# Point mutations in a nanobody against ribosomal protein uL29

The target is the large ribosomal subunit protein uL29 from Saprospira, a component of the large ribosomal subunit; the chain shown may be one domain of it. The binder is a nanobody (VHH) of 114 residues. Both chains are numbered sequentially from their first residue, so the nanobody positions do not follow an antibody numbering scheme.

Target sequence: MDKIKATSMTDEQLREALEQAETALHEMVYQHNVSALARPSDLKLARKNIARIKTELRARELKQLEEAGDLKRDRIRARRKKK

Starting nanobody sequence: QVQLVESGGGLVQVGGSLRLSCVVSGSISSSYIIGWYRQAPGKRREMVADIYDYFGDKYAGSVKGRFTISRDNAKKTSYLQMNNVKPEDTGVYYCRLWSRSSYWGQGTQVTVSS

This is the structural model for those sequences.
Amino acid sequence: MDKIKATSMTDEQLREALEQAETALHEMVYQHNVSALARPSDLKLARKNIARIKTELRARELKQLEEAGDLKRDRIRARRKKK
Amino acid sequence: QVQLVESGGGLVQVGGSLRLSCVVSGSISSSYIIGWYRQAPGKRREMVADIYDYFGDKYAGSVKGRFTISRDNAKKTSYLQMNNVKPEDTGVYYCRLWSRSSYWGQGTQVTVSS
């Protein structure tokens, strides 16, 4: 499993990639528990990729909230300019 | 609902090449993992290669550098190119599709002869 480049992906691509990575991790954990066939490096990379995707999605969510807050502040500043 | 049909198996000489195909039919999600597995007589089924939409390819160590997995999403087909085959590559090769559920093909026999 390769390292994901989350910043270049759309929100839909990130959600698809997250589902895929979580499916792959679940499979690797199951195989490790029943047959010890999963390599530790594959487990670690899958977990890192999941974290990368979640961090990027969260960063995009926070940016949307910040932009909404900026719009509220802009309306307050517009009212103050009547001064 | 989902069916996987493997083809391209057969007899191949040591050092030779063979290309397996897996055609996916039916309704599937837009995001899935597809891979190839194999089982030799008296052994457990083992992963050969997996391909992801966003994470590249993964290979078993025993086939890395000799086998190449690919997919053609327009044709809903996965390919396994087997180069420089060895006697230990003999077995039944299965296509697998993994989404929320796991689907398997019926297998195609590959026999490596000297």
């Amino acid at each position: 499993m390769d390292k994901i480049k989350a910043t270049s992906m759309t929100d839909e691509q990130l959600r698809e990639a997250l589902e895929q990575a979580e499916t792959a991790l679940h499979e690797m954990v199951y195989q490790h528990n029943v047959s010890a066939l999963a390599r530790p490096s594959d487990l670690k990379l899958a977990r890192k990729n999941i974290a990368r995707i979640k961090t990027e999605l969260r960063a995009r969510e926070l940016k949307q909230l910040e932009e909404a807050g900026d719009l509220k502040r802009d309306r307050i500043r517009a009212r103050r300019k009547k001064k | 609902q989902v069916q996987l049909v493997e083809s391209g198996g057969g007899l191949v000489q040591v050092g030779g090449s063979l290309r397996l195909s897996c055609v996916v039919s039916g309704s599937i999600s837009s995001s899935y993992i597809i891979g190839w597995y194999r089982q030799a007589p008296g052994k457990r089924r083992e992963m050969v290669a997996d391909i992801y939409d966003y994470f590249g390819d993964k290979y078993a160590g025993s086939v890395k550098g000799r086998f190449t997995i690919s997919r053609d999403n327009a044709k809903k087909t996965s390919y396994l190119q087997m180069n420089n085959v060895k006697p230990e590559d003999t077995g039944v090769y299965y296509c697998r599709l993994w989404s929320r559920s796991s689907y398997w093909g019926q297998g195609t026999q590959v026999t490596v002869s000297s």

## The site and the starting interface

The structures and the outcomes below are all computed; no effect described here has been tested in an experiment, and whether any of these designs binds is unknown.

The modelled site on uL29 combines one face of a long helix (Gln13 to Val34), part of a second helix (Asp42, Asn49, Ile53), the N-terminal segment (Met1, Asp2, Ile4, Met9) and the loop residues Ala38 and Arg39. CDR2 of the nanobody covers much of it. Phe55 lies among target residues Met1, Ile4, Ala17, Ala21, Asn49 and Ile53, and its backbone pairs with that of Asp2. Tyr54 contacts Met9, Gln13, Glu16 and Ala17, Tyr52 contacts Met1, Gln20 and Ala24, and Lys58 forms a salt bridge with Asp42. In CDR1, Ser31 meets Glu16, and Ile33 meets Gln20, Thr23 and Ala24. In CDR3, Arg96 and Trp98 both reach Glu27.

Each design below changes the parent sequence, meaning the best design so far.

## Y54I/F55K

Predicted affinity class for Y54I/F55K, a double mutation in CDR2: compromised. In the parent sequence, Tyr54 contacts Met9, Gln13, Glu16 and Ala17 and hydrogen-bonds to Glu16, while Phe55 fills the largely nonpolar pocket. The variant has no reliable modelled pose, so its own contacts cannot be described. A plausible reason is that Lys55 brings a charge into a greasy pocket, but the two mutations are not separated here. The parent sequence stands.

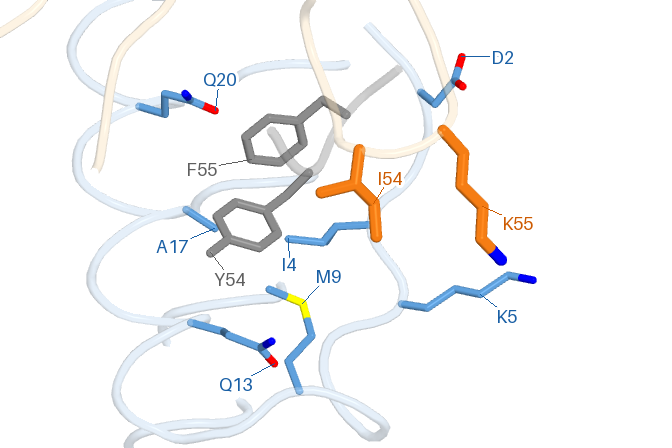
Close-up of Y54I/F55K laid onto the parent pose, with the old side chains in gray, the new ones in orange and target residues, including Ile4, Met9, Gln13 and Ala17, in blue. In every panel, a dashed line is a polar contact in that particular model; some don't hold up in repeat predictions, and the text doesn't count them.

## Y54P

In comparison to the parent sequence, the binder carrying Y54P shows a predicted loss of affinity for the target. Tyr54 starts with the same contacts to Met9, Gln13, Glu16 and Ala17, and the same hydrogen bond to Glu16. Proline is smaller and has no hydroxyl group, so it probably cannot replace either the contact area or that bond. The variant's pose is again too uncertain to read. Tyr54 is kept.

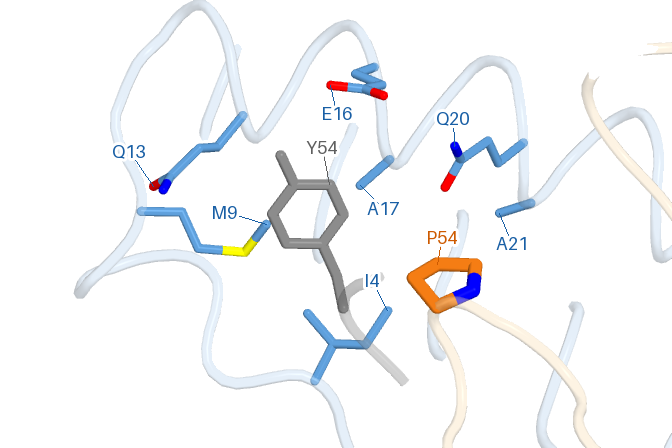
Close-up of Y54P in CDR2, with target residues Met9, Gln13, Glu16 and Ala17 among those drawn.

## S31P

Consider S31P, in CDR1, which is predicted to improve binding. Ser31 touches Glu16 and its side chain hydrogen-bonds to the Glu16 backbone. Pro31 gives up that bond but contacts Glu16, Glu19 and Gln20. The wider contact of a larger, less polar side chain may outweigh the lost bond. Nearby, the Tyr54 backbone gains a hydrogen bond to Gln20, and Phe55 now touches Gln20 as well. S31P is carried forward in the new parent sequence.

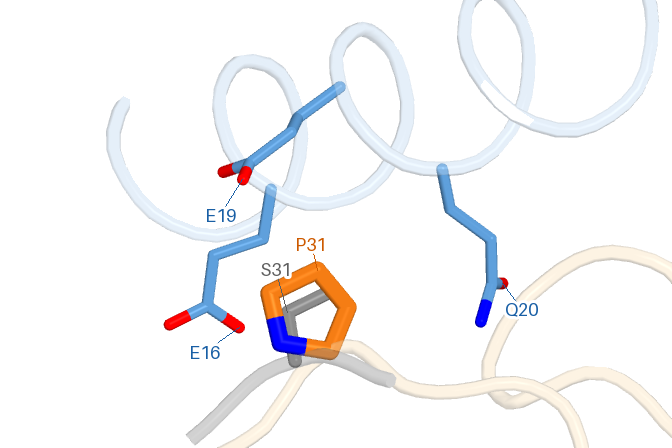
Close-up of S31P in CDR1, with target residues Glu16, Glu19 and Gln20.

## F55W

Relative to the parent sequence, F55W strongly weakens the predicted association with the target. Phe55 in CDR2 contacts Met1, Ile4, Ala17, Gln20, Ala21, Asn49 and Ile53, with its backbone paired to Asp2. Tryptophan is also aromatic but larger, and the likeliest explanation is that this enclosed pocket lacks room for it. No trustworthy pose is available to confirm this. Phe55 is kept.

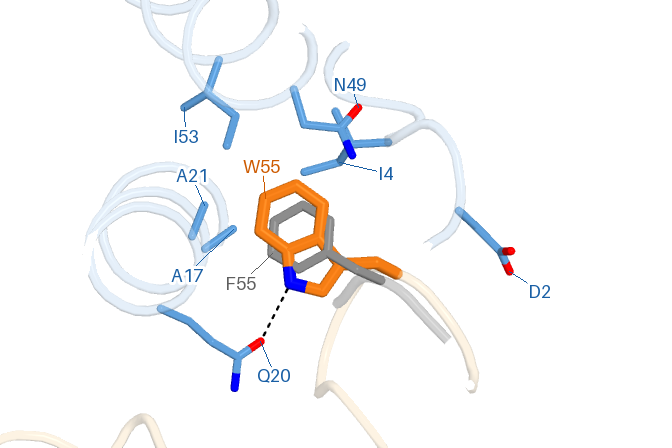
Close-up of F55W in CDR2, with target residues Ile4, Ala17, Ala21, Asn49 and Ile53 among those drawn.

## K58R

Predicted affinity class for K58R, at the end of CDR2: improved. In the parent sequence, Lys58 lies against Asp42. Arg58 keeps the positive charge, forms a salt bridge with Asp42 and also touches Met1 and Met28. The longer side chain's broader contact with an acidic partner probably helps. The Tyr59 backbone gains a hydrogen bond to Arg39, while Trp98 loses its contacts with Ala24 and Glu27. K58R is carried forward.

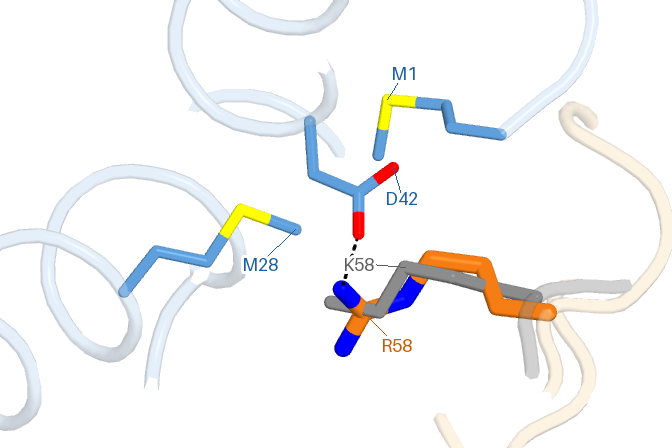
Close-up of K58R in CDR2, with target residues Met1, Met28 and Asp42.

## R58S

In comparison to the parent sequence, the binder carrying R58S shows a predicted gain in affinity for the target. Arg58 holds Asp42 through a salt bridge and touches Met1 and Met28. Ser58 loses those contacts but hydrogen-bonds to both Asp42 and Arg39. Removing a positive charge close to the target's own Arg39 may be part of the benefit. Binder residue Asp50 now forms a salt bridge with Arg39, and Met47 touches Gln31 and Arg39, although the Tyr59 backbone bond to Arg39 disappears. Ser58 replaces Arg58 in the new parent sequence.

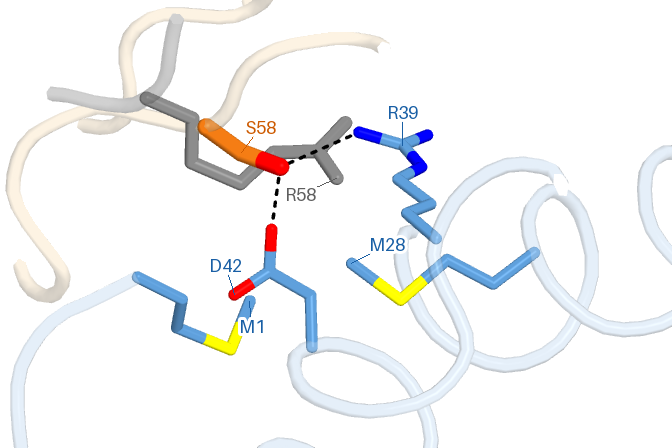
Close-up of R58S in CDR2, with target residues Met1, Met28, Arg39 and Asp42.

## D57T/W98L

Consider D57T/W98L, one mutation in CDR2 and one in CDR3, which together are predicted to improve binding. Residue 57 pairs with the Met1 backbone through its own backbone, and it does so equally as aspartate or threonine. Trp98 has only marginal contact with Thr23 and Glu27, whereas Leu98 sits firmly against both. The smaller nonpolar side chain may fit better there, but the contribution of each mutation is not isolated. Both are carried forward.

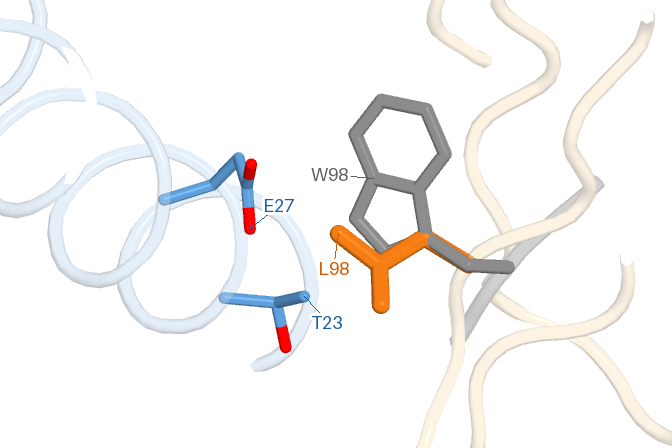
Close-up of the W98L position in CDR3, with target residues Thr23 and Glu27.

## Y52K/F55I

Relative to the parent sequence, Y52K/F55I strongly weakens the predicted association with the target. Tyr52 contacts Met1, Gln20 and Ala24 and hydrogen-bonds to Arg39; Phe55 occupies the pocket between the helices and the N-terminal segment. Lys52 would put a positive charge near Arg39, and Ile55 would remove an aromatic ring, so either could plausibly do harm. The pair cannot be untangled, and its modelled pose is unreliable. Both original residues are kept.

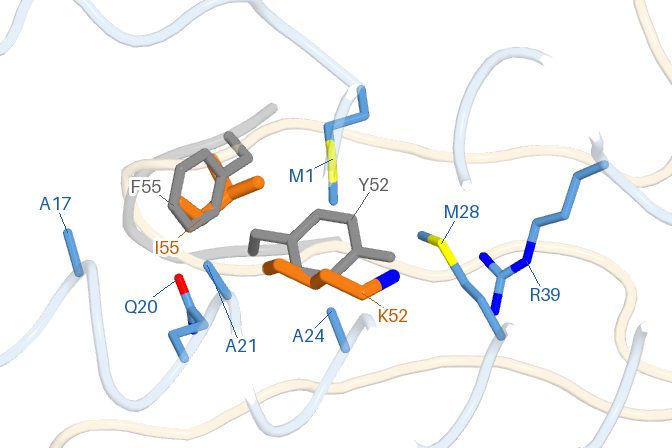
Close-up of Y52K/F55I laid onto the parent pose, with target residues Met1, Ala17, Gln20, Ala24 and Arg39 among those drawn.

## G56K/R100S

Predicted affinity class for G56K/R100S, in CDR2 and CDR3: severely compromised. Gly56 only grazes Asp2, and Arg100 only grazes Glu19. These slight contacts do not explain so large an effect, and the variant gives no dependable pose. Lysine adds bulk where glycine has no side chain, which may matter, but this design does not show which mutation is responsible. Neither is carried forward.

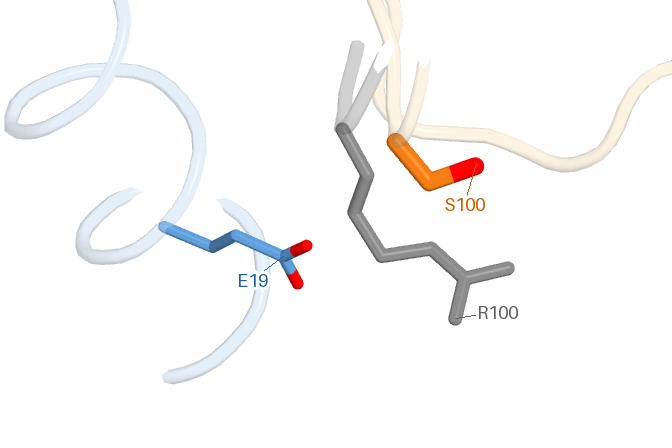
Close-up of the R100S position in CDR3, laid onto the parent pose, with target residue Glu19.

## G56S

In comparison to the parent sequence, the binder carrying G56S shows a large predicted loss of affinity for the target. Here Gly56 changes alone, and to one of the smallest side chains available. Its slight contact with Asp2 does not account for the result. The likelier inference is that this tight spot in CDR2 has little tolerance for any side chain, though no reliable pose shows how. Gly56 is kept.

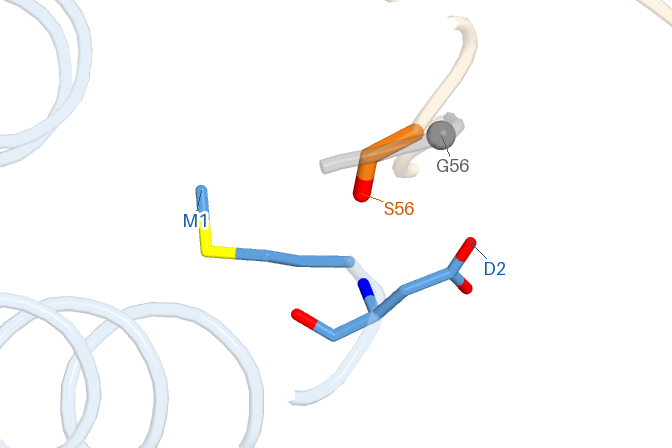
Close-up of G56S in CDR2, laid onto the parent pose, with target residues Met1 and Asp2.

## G56N

Consider G56N, which is predicted to worsen binding greatly. Asparagine offers polar groups near Asp2, where glycine has only its backbone. Any such opportunity appears to be outweighed, probably by the added size, as with serine. The contacts themselves cannot settle the matter, because the pose is uncertain. The parent sequence is unchanged.

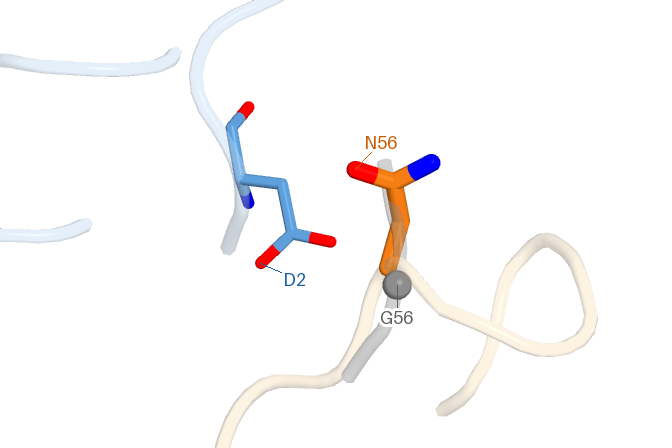
Close-up of G56N in CDR2, laid onto the parent pose, with target residue Asp2.

## Y54W

Relative to the parent sequence, Y54W leaves the predicted association with the target about the same. Tyr54 contacts Met9, Gln13, Glu16 and Ala17, with a side-chain hydrogen bond to Glu16 and a backbone one to Gln20. Trp54 loses both bonds but keeps all four contacts and adds Ile4 and Gln20. The larger aromatic surface probably compensates for the lost bonds. Tyr54 stays in the parent sequence.

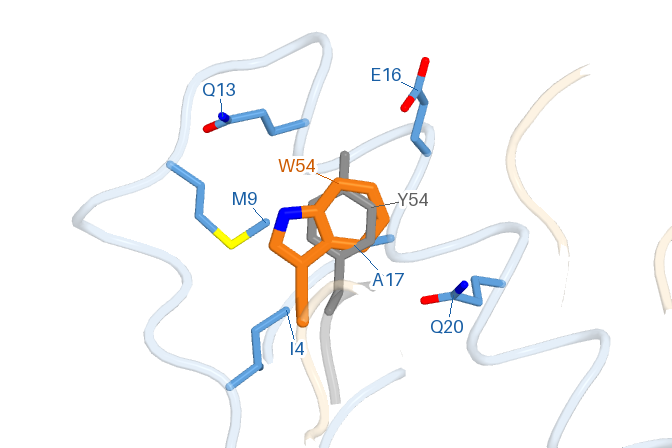
Close-up of Y54W in CDR2, with target residues Ile4, Met9, Gln13, Glu16, Ala17 and Gln20.

## P31I

Predicted affinity class for P31I, in CDR1: essentially unaltered. Pro31 contacts Glu16, Glu19 and Gln20, while Ile31 keeps only Glu16. Elsewhere, the Arg44 side chain gains a hydrogen bond to the Val34 backbone, but Met47 loses Gln31 and Asp53 loses some contact with Gln20. These gains and losses may roughly cancel. Pro31 is kept.

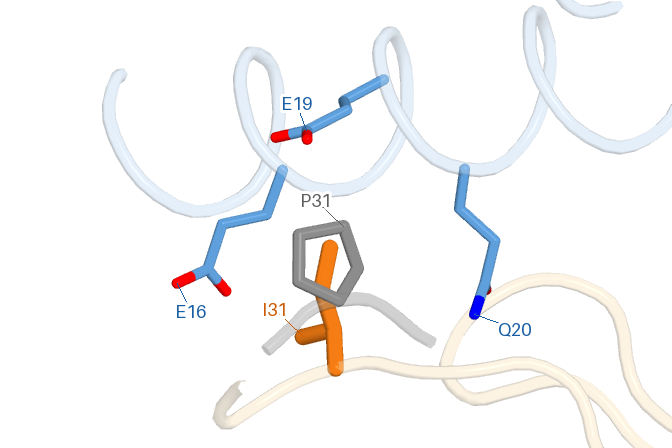
Close-up of P31I in CDR1, with target residues Glu16, Glu19 and Gln20.

## Y54K

In comparison to the parent sequence, the binder carrying Y54K shows a large predicted loss of affinity for the target. Tyr54 combines broad contact along the helix with hydrogen bonds to Glu16 and Gln20. Lysine could in principle attract Glu16, but it lacks an aromatic ring, and its charge probably does not make up for that. The pose is not dependable enough to show where Lys54 goes. Tyr54 is kept.

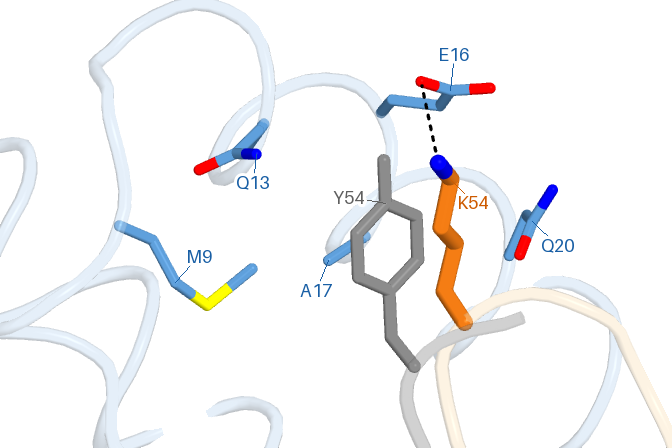
Close-up of Y54K in CDR2, with target residues Met9, Gln13, Glu16, Ala17 and Gln20.

## F55L/T57L

Consider F55L/T57L, a CDR2 pair that is predicted to worsen binding. Leu55 keeps Met1, Ile4, Gln20, Ala21 and Asn49, along with the backbone pairing to Asp2, but loses Ala17 and Ile53. Leu57 keeps its backbone bond to Met1. Asp53 also loses its side-chain hydrogen bond to Gln20. Leucine is smaller than phenylalanine and probably fills the pocket less well, though the share due to T57L is unknown. Neither mutation is carried forward.

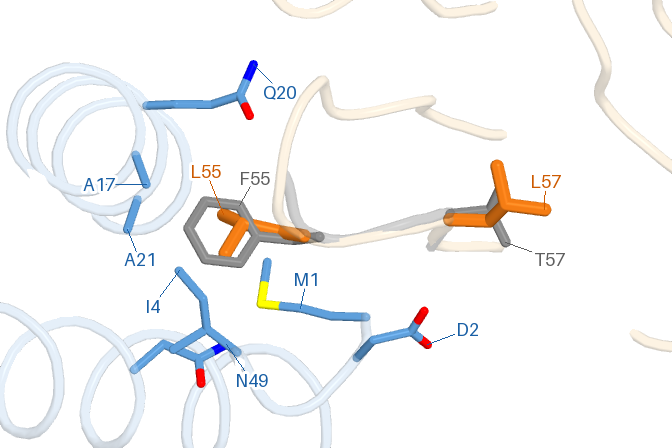
Close-up of F55L/T57L in CDR2, with target residues Met1, Asp2, Ile4, Ala17, Ala21 and Asn49 among those drawn.

## Y52L

Relative to the parent sequence, Y52L weakens the predicted association with the target. Tyr52 contacts Met1, Gln20 and Ala24 and hydrogen-bonds to Arg39; Leu52 retains only Gln20. Leucine has neither the ring nor the hydroxyl group, which plausibly explains the loss. Ser58 gains a side-chain hydrogen bond to the Met1 backbone, but Phe55 loses Ile53. Tyr52 is kept.

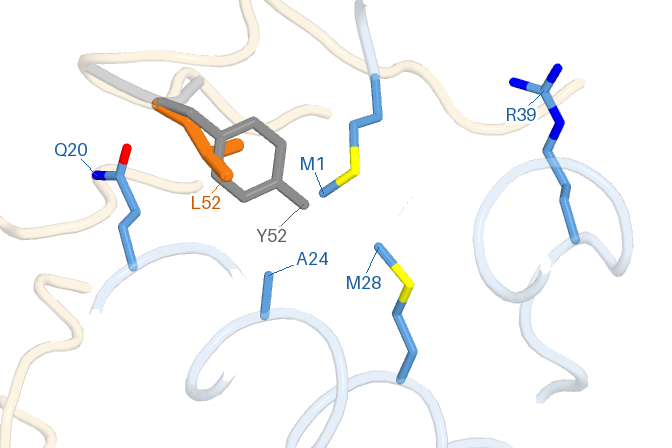
Close-up of Y52L in CDR2, with target residues Met1, Gln20, Ala24, Met28 and Arg39.

## I33L

Predicted affinity class for I33L, in CDR1: compromised. Ile33 rests against Gln20, Thr23 and Ala24, whereas Leu33 has only a faint contact with Gln20. The two side chains are equally large and nonpolar, so their different branching is the probable cause. Arg96 gains contact with Glu27, but Ser58 exchanges its bond to Arg39 for one to the Met1 backbone. Ile33 is kept.

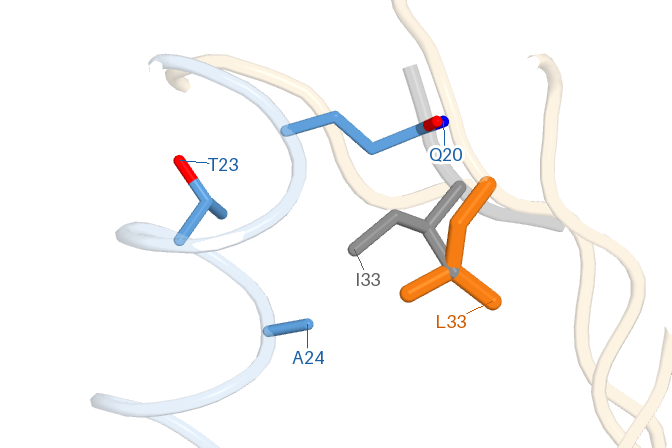
Close-up of I33L in CDR1, with target residues Gln20, Thr23 and Ala24.

## The best design

The best design carries S31P, D57T, K58S (reached through arginine) and W98L relative to the starting sequence. Its affinity is predicted to be far better than that of the start, and its modelled interface is confident.

Best nanobody sequence: QVQLVESGGGLVQVGGSLRLSCVVSGSISSPYIIGWYRQAPGKRREMVADIYDYFGTSYAGSVKGRFTISRDNAKKTSYLQMNNVKPEDTGVYYCRLLSRSSYWGQGTQVTVSS

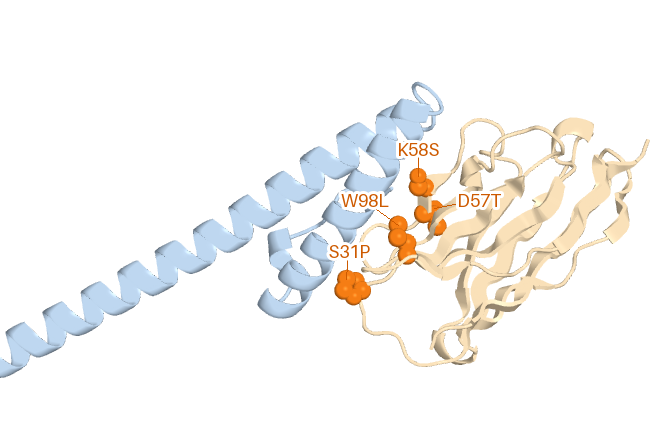
The whole modelled complex, with the target in pale blue, the binder in pale orange and the side chains that differ from the start as orange spheres.

## What this target wants from a binder

The predictions favor a CDR2 that holds the interface together. Position 55 calls for phenylalanine: tryptophan alone is predicted to be far worse, and lysine, isoleucine and leucine each appear in losing pairs. Position 54 favors a large aromatic side chain, with tyrosine and tryptophan about equal and proline or lysine worse. Tyrosine suits position 52, where it reaches Met1, Ala24 and Arg39 and leucine does not. Position 56 should remain glycine, since even serine is predicted to be very costly.

Position 58 favors a small polar residue that can bond to both Asp42 and Arg39; arginine improves on lysine there, and serine improves on arginine. In CDR1, isoleucine is preferred over leucine at position 33, while position 31 accepts proline or isoleucine about equally, with proline better than serine. Leucine at position 98 makes firmer contact with Thr23 and Glu27 than tryptophan, but its benefit was seen only together with D57T.

What the predictions advise against is charge or a poorly fitting side chain in the pocket around Phe55, loss of the aromatic ring at positions 52 and 54, and any side chain at position 56.